# Side-chain changes in an antibody Fv modelled against a histidine phosphatase family protein

The surface covered by the binder combined a helical patch, an extended loop and the edge of a β-sheet. It belonged to a histidine phosphatase family protein from Alphaproteobacteria, possibly a single domain of it. All structures and changes in binding described here were computed, and none was measured in a laboratory.

Target sequence: MRAKPGQHLSQDGVSLAQHIGRDLGPFDLVVTSELPRAIETAIAMGFAVDRYVADLGILPDMVLAALAWPNSLTAISKILDEDQNCLRFAQQQAELWRDIFDQLSDDQSALIITHGGIIELGALGFLPDSTPNNLGDAVGYCEGFRFTKQGEVFTCETLQVDENLRLIHN

Starting antibody Fv: VH: QVQLVQSGAEVKKPGASVKVSCKASGYTFTKYDLNWVRQAPGQGLEWIGVIAIKRLVLWLDQKFKDRVTITVDKSTSTAYMELSSLRSEDTAVYYCARNLSQNGGIAYWGQGTLVTVSS VL: EIVLTQSPATLSLSPGERATLSCRASESLLSDGDNYLNWFQQKPGQPPKLLIHAASTLASGVPSRFSGSGSGTDFTLTISSLEPEDFAVYFCQQYVKLPQTFGGGTKVEIK

Residues are numbered sequentially along each chain, not by an antibody numbering scheme, and binder residues are marked heavy or light. Each step was built on the best design so far and compared with it.

## 1. Light D34Y/L98S

Against the starting design, the light D34Y/L98S variant lost on predicted affinity. Light Asp34, in CDR-L1, had formed a salt bridge with target Lys78, while light Leu98, in CDR-L3, had rested against target Asn134 and hydrogen-bonded to it through the backbone. The variant had no reliable modelled pose. Losing the charge, the leucine's bulk or both could have been responsible.

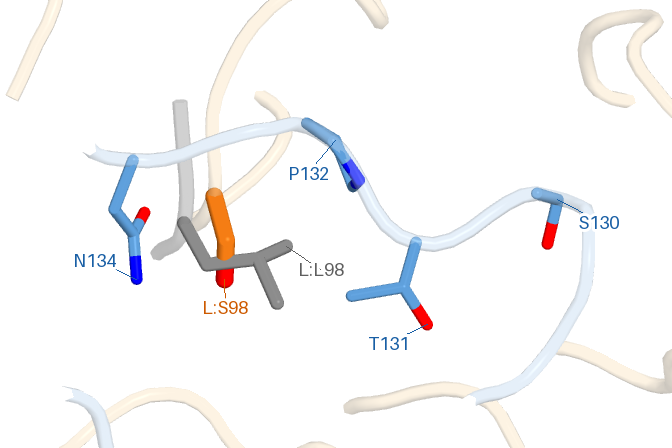
Light L98S near target Thr131, Pro132 and Asn134, with the old side chain gray, the new one orange and target residues blue. Dashes in these pictures mark polar contacts in a single prediction; the text counts only contacts that most of the models share.

## 2. Heavy L58W, light Y36L

As far as binding the target went, heavy L58W with light Y36L was predicted to be severely detrimental. Heavy Leu58, in CDR-H2, had touched target Val153 and paired its backbone with target Phe154 and Cys156, like an added strand. Light Tyr36, in CDR-L1, had lain against target Asn133. Tryptophan may have crowded the strand pairing, but the pose was uncertain and the changes could not be separated.

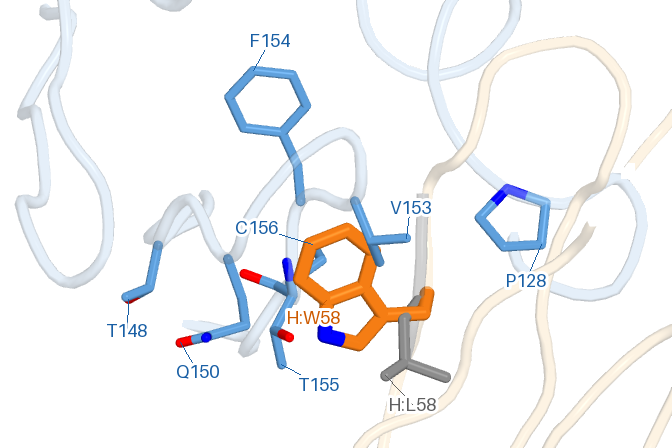
Heavy L58W near target Val153, Phe154 and Thr155, with the variant laid onto the earlier design's pose.

## 3. Heavy D33H, light D32N

Heavy D33H with light D32N pushed predicted binding sharply downward. Heavy Asp33, in CDR-H1, had lain against target Pro128 and Asp129, hydrogen-bonding to Ser130 and to the backbone of Asp129 and Ser130. Light Asp32, in CDR-L1, had touched target Ala75. No dependable pose emerged. A carboxylate accepts hydrogen bonds from backbone amides well, which may have outweighed its repulsion from target Asp129.

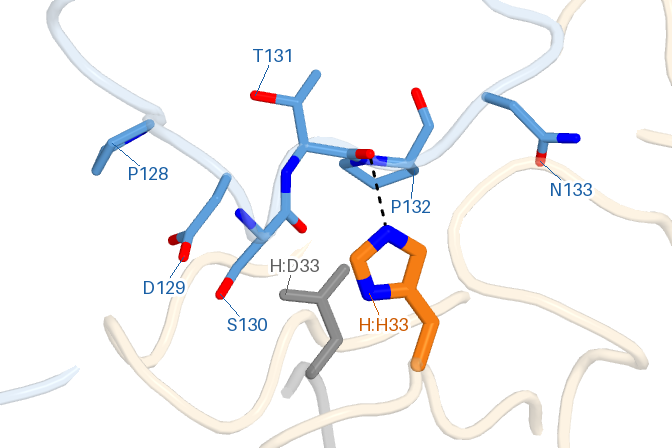
Heavy D33H beside target Pro128, Asp129 and Ser130.

## 4. Light Y36K

When the binder carried light Y36K, its predicted affinity fell. This single change replaced the ring lying against target Asn133 with a flexible, positive side chain. The lysine's contacts could not be established, so the value of a broad aromatic surface here remained an inference.

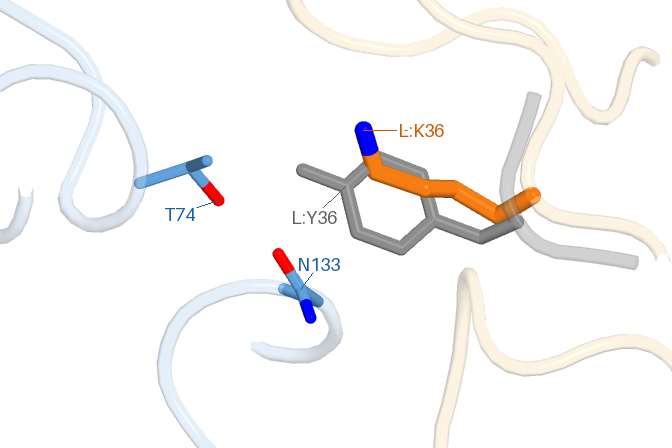
Light Y36K with target Thr74 and Asn133.

## 5. Heavy W59Y

Heavy W59Y amounted to a downgrade in predicted binding. Heavy Trp59, in CDR-H2, had spread across target Phe145, Cys156, Glu157 and Thr158. The variant could not be placed with confidence. Tyrosine's smaller ring probably covered too little of this patch, suggesting that aromatic character alone was insufficient.

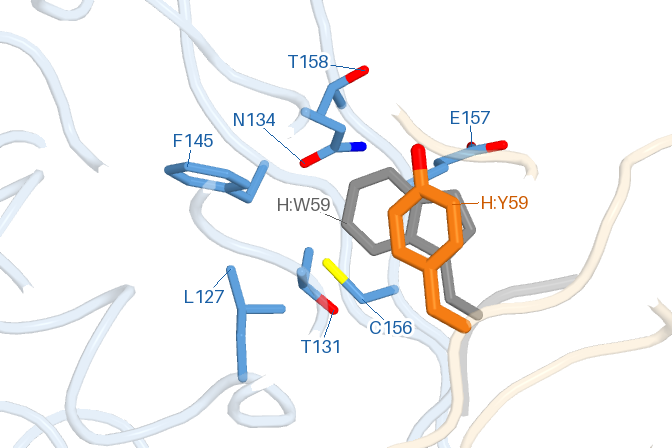
Heavy W59Y near target Phe145, Cys156, Glu157 and Thr158.

## 6. Heavy D33G/N103L

Against the best design so far, heavy D33G/N103L lost heavily on predicted affinity. Glycine removed the carboxylate that had held the target's Asp129–Ser130 loop, whereas heavy Asn103, in CDR-H3, had only grazed target Ser77 and Asp129. The aspartate seemed the likelier loss, although the paired changes and unresolved pose left this open.

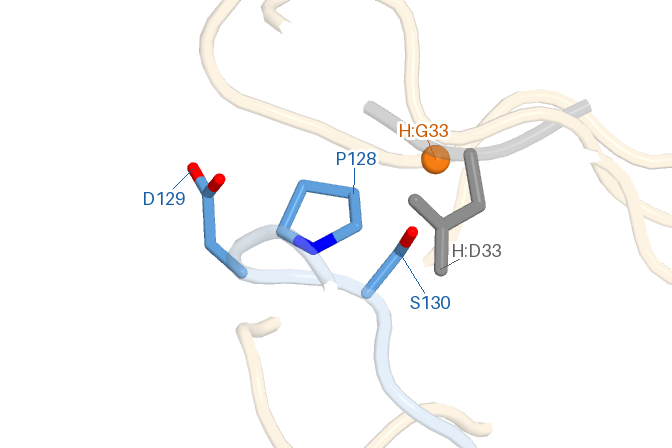
Heavy D33G beside target Pro128, Asp129 and Ser130.

## 7. Heavy N99S, light D32L

For binding, heavy N99S with light D32L was computed to be strongly detrimental, and no trustworthy pose was obtained. Heavy Asn99, in CDR-H3, had hydrogen-bonded to target Ser130, which serine may have been too short to reach. Replacing light Asp32, next to target Ala75, also removed a negative charge near target Lys78. Either could have mattered. The starting design remained the best so far.

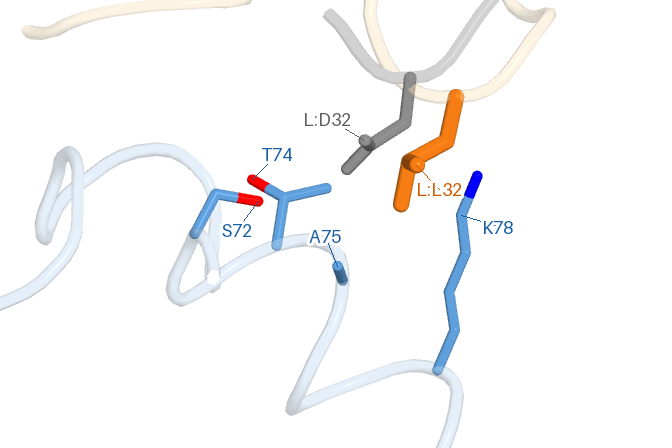
Light D32L near target Thr74, Ala75 and Lys78.

## 8. Heavy R55K/N103R

Heavy R55K/N103R moved predicted binding upward. Heavy Arg55, in CDR-H2, had touched target Gly125 and Phe126 and hydrogen-bonded to the Gly125 backbone. Lysine kept the Phe126 contact and a backbone hydrogen bond to target Arg98, but exchanged Gly125 for the backbone of target Leu127 and a salt bridge with Asp129.

Where asparagine had made only glancing contact, heavy Arg103 settled against target Ser77 and formed a salt bridge with Asp81. Both positive groups thus found acidic partners, a plausible source of the gain, although their shares were not separated. Both changes were carried forward.

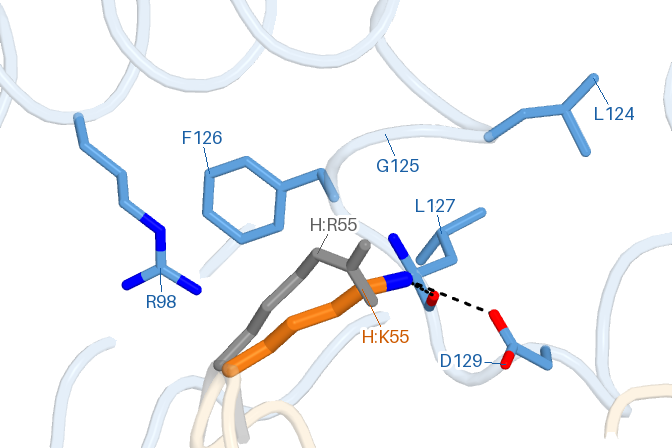
Heavy R55K among target Arg98, Gly125, Phe126, Leu127 and Asp129.

## 9. Heavy L58F

With heavy L58F, expected affinity fell steeply. The leucine had sat against target Val153, its backbone bonded to Phe154 and Cys156, and the variant had no convincing pose. Because this change stood alone, it strengthened the suspicion from step 2 that a bulky ring obstructed the strand pairing.

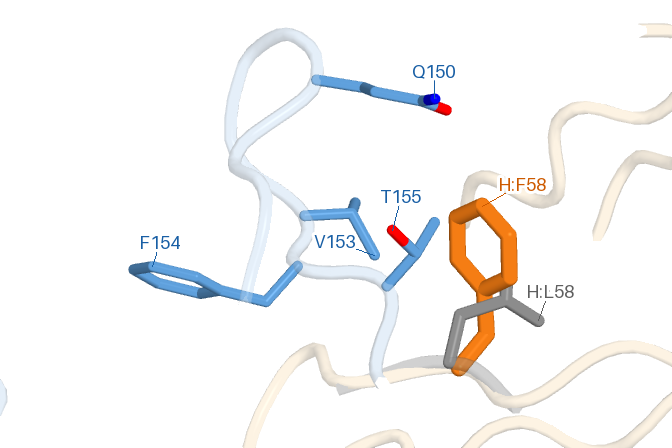
Heavy L58F near target Gln150, Val153 and Phe154.

## 10. Heavy L58Y/R103Q

Heavy L58Y/R103Q was a major downgrade in modelled binding. It placed another ring beside target Val153 and removed the charge that had paired with target Asp81. The new contacts were indeterminate. The result fitted the other aromatic changes at heavy position 58, but the lost arginine could also have contributed.

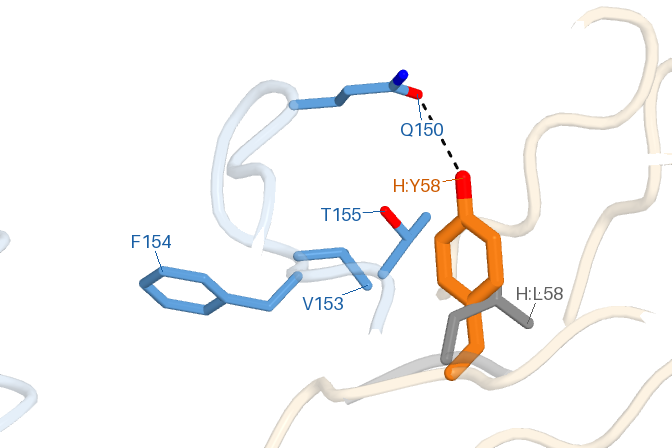
Heavy L58Y near target Gln150, Val153 and Phe154.

## 11. Heavy L58A

Compared with the best design so far, heavy L58A won on predicted affinity. Alanine gave up the packing against target Val153 yet retained the backbone hydrogen bonds with Phe154 and Cys156. Given the losses with aromatic residues, this position appeared to contribute through its backbone, with a small side chain perhaps letting the strands settle together. The change was kept.

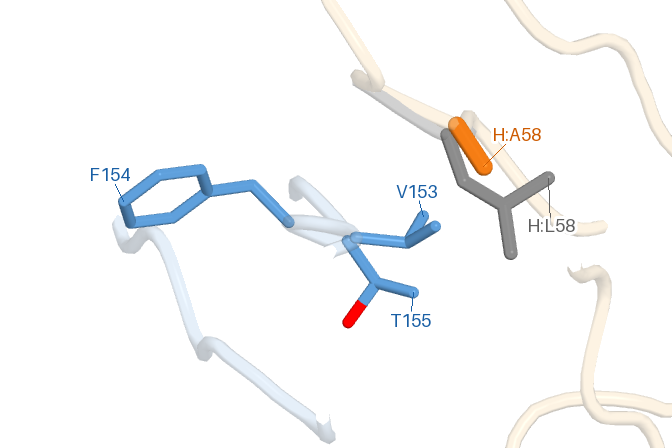
Heavy L58A beside target Val153, Phe154 and Thr155.

## 12. Heavy L56R, light Y36K

Heavy L56R with light Y36K was predicted to be detrimental to binding. In CDR-H2, arginine preserved the leucine's packing against target Glu152 and Val153 and its backbone bond to Phe154, but gained no salt bridge. Light Tyr36 by now only brushed target Thr74, Lys78 and Asn133, and lysine brushed just Asn133. Since light Y36K had already lost alone, the arginine could not be blamed with certainty.

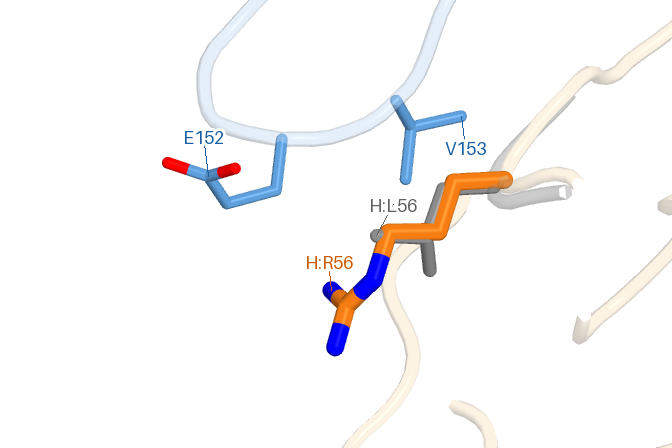
Heavy L56R against target Glu152 and Val153.

## 13. Heavy D33V/V50M

Heavy D33V/V50M drove predicted binding far downward. Heavy Asp33 and heavy Val50, in CDR-H2, had both rested on target Pro128, whereas their replacements touched Pro132 instead. The aspartate's hydrogen bonds to target Asp129 and Ser130 disappeared. Heavy Lys55 also lost its salt bridge with target Asp129 and its bonds to the backbone of Leu124 and Leu127. Together, the changes seemed to have shifted the binder's hold on the loop.

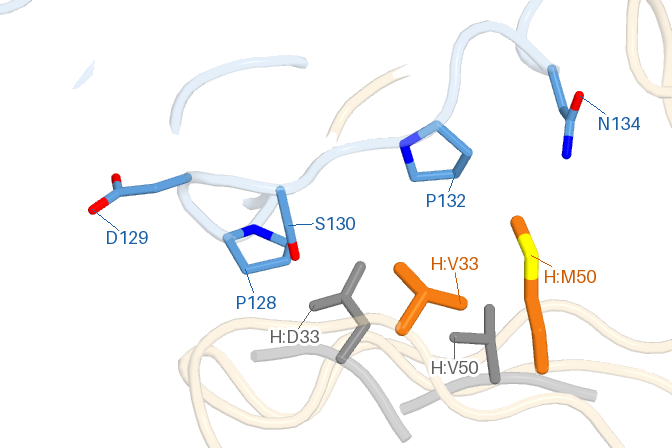
Heavy D33V/V50M near target Pro128, Asp129, Ser130 and Pro132.

## 14. Heavy R103Q

Once the binder carried heavy R103Q, its computed affinity fell. Glutamine hydrogen-bonded to target Ser77, but the arginine's salt bridge with Asp81 was gone. This isolated change suggested that a long, positive side chain suited the site better than a neutral amide, consistent with step 8.

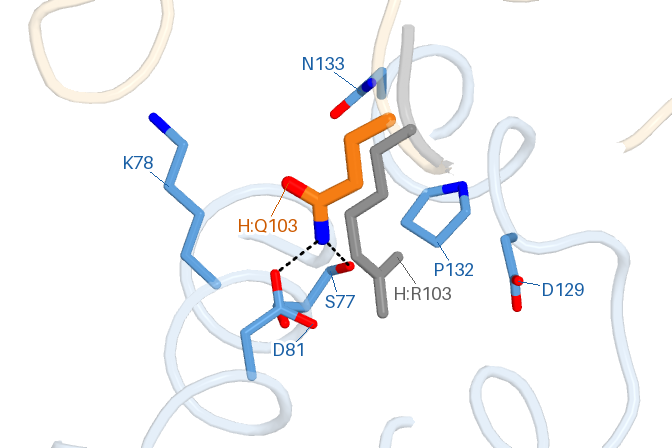
Heavy R103Q near target Ser77, Lys78 and Asp81.

## 15. Heavy L56I

Heavy L56I counted as a downgrade in predicted binding. Isoleucine kept the contact with target Val153 and the backbone bond to Phe154, but no longer packed against Glu152. Elsewhere, heavy Asp33 came to rest against the like-charged target Asp129. Branching nearer the backbone may have cost some reach, although these small differences explained the result only partly.

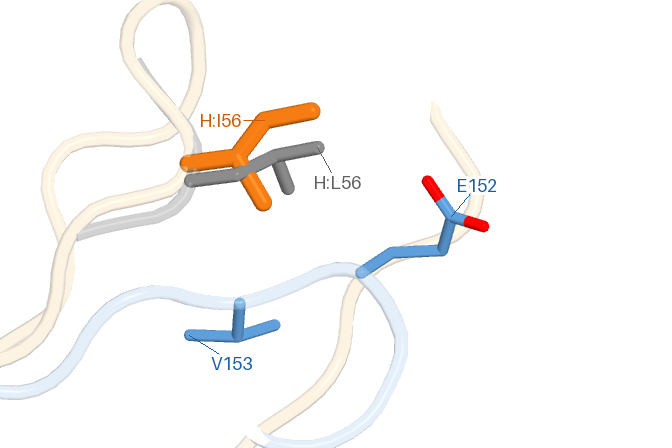
Heavy L56I beside target Glu152 and Val153.

## 16. Heavy V57Y, light V96Q

Against the best design so far, heavy V57Y with light V96Q lost badly on predicted affinity. Heavy Val57, in CDR-H2, had nestled among target Phe126, Leu127, Pro128 and Phe154, and tyrosine added Cys156 to these. Light position 96, in CDR-L3, skimmed target Asn133 and Asn134 with either residue. However, heavy Lys55 lost its hydrogen bonds to target Arg98 and Leu124, and heavy Lys65 approached the similarly charged target Arg146. The larger ring may have displaced its neighbours, though it was not tested alone.

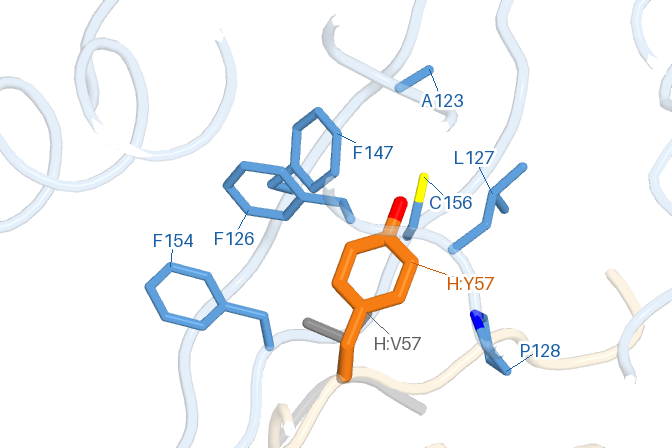
Heavy V57Y among target Phe126, Leu127, Pro128, Phe154 and Cys156.

## 17. Heavy S101G/Q102K

As for binding the target, heavy S101G/Q102K was predicted to be beneficial. In CDR-H3, heavy Gln102 had by now been only marginally in contact with target Asp129 and Ser130, whereas lysine lay against Asp129 and formed a salt bridge with Asp81. Heavy position 101 made no lasting contact before or after. The added charge offered the simplest explanation, but glycine may also have helped the loop bend. Both changes were retained.

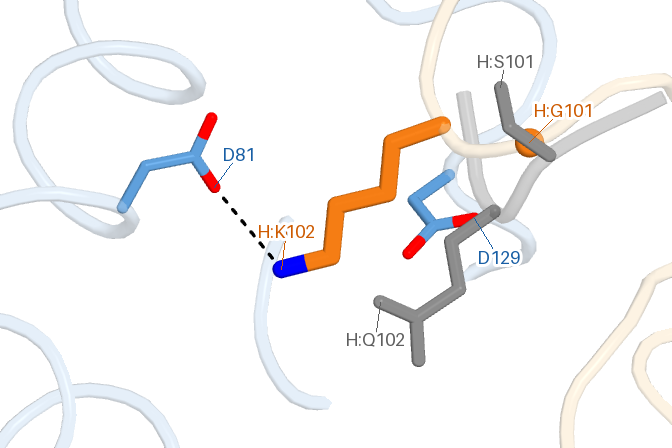
Heavy S101G/Q102K with target Asp81 and Asp129.

## The best design and what the target favored

The best design overall carried heavy R55K/L58A/S101G/Q102K/N103R and an unchanged light chain. Its interface was modelled with confidence, and its predicted binding was far better than at the start.

Final sequence: VH: QVQLVQSGAEVKKPGASVKVSCKASGYTFTKYDLNWVRQAPGQGLEWIGVIAIKKLVAWLDQKFKDRVTITVDKSTSTAYMELSSLRSEDTAVYYCARNLGKRGGIAYWGQGTLVTVSS VL: EIVLTQSPATLSLSPGERATLSCRASESLLSDGDNYLNWFQQKPGQPPKLLIHAASTLASGVPSRFSGSGSGTDFTLTISSLEPEDFAVYFCQQYVKLPQTFGGGTKVEIK

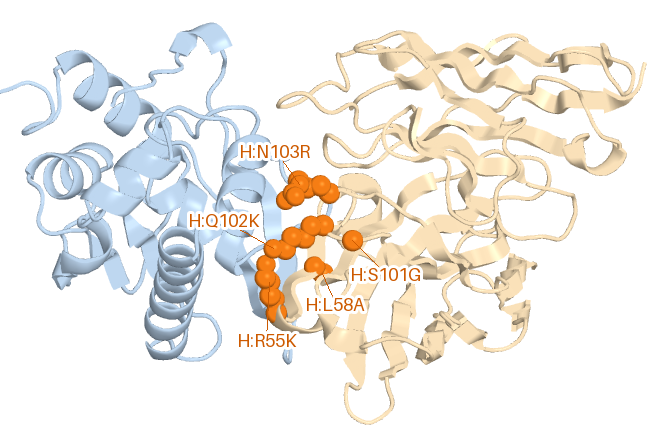
The final complex, with the target pale blue, the binder pale orange and side chains that differ from the start as orange spheres.

The predictions favored a CDR-H2 that paired its backbone with target Phe154 and Cys156. This meant leucine at heavy 56, a compact valine at heavy 57, a small alanine at heavy 58 and a broad tryptophan at heavy 59, with framework heavy Lys65 bridging to target Glu157.

At the target's loop, they favored heavy Asp33 hydrogen-bonding to Asp129 and Ser130, heavy Val50 on Pro128, and heavy Lys55 reaching the backbone of Leu124 and Leu127. At the helix, they favored complementary charges: heavy Lys102 and Arg103 for target Asp81, and light Asp32 and Asp34 for target Lys78, with light Tyr36 against target Thr74. Several of these preferences rested only on paired changes or modelled contacts.

The clearest things to avoid were an aromatic ring at heavy 58, isoleucine at heavy 56, a smaller ring at heavy 59, a neutral amide at heavy 103 and lysine at light 36. Replacing heavy Asp33, though never tried alone, always accompanied a large predicted loss.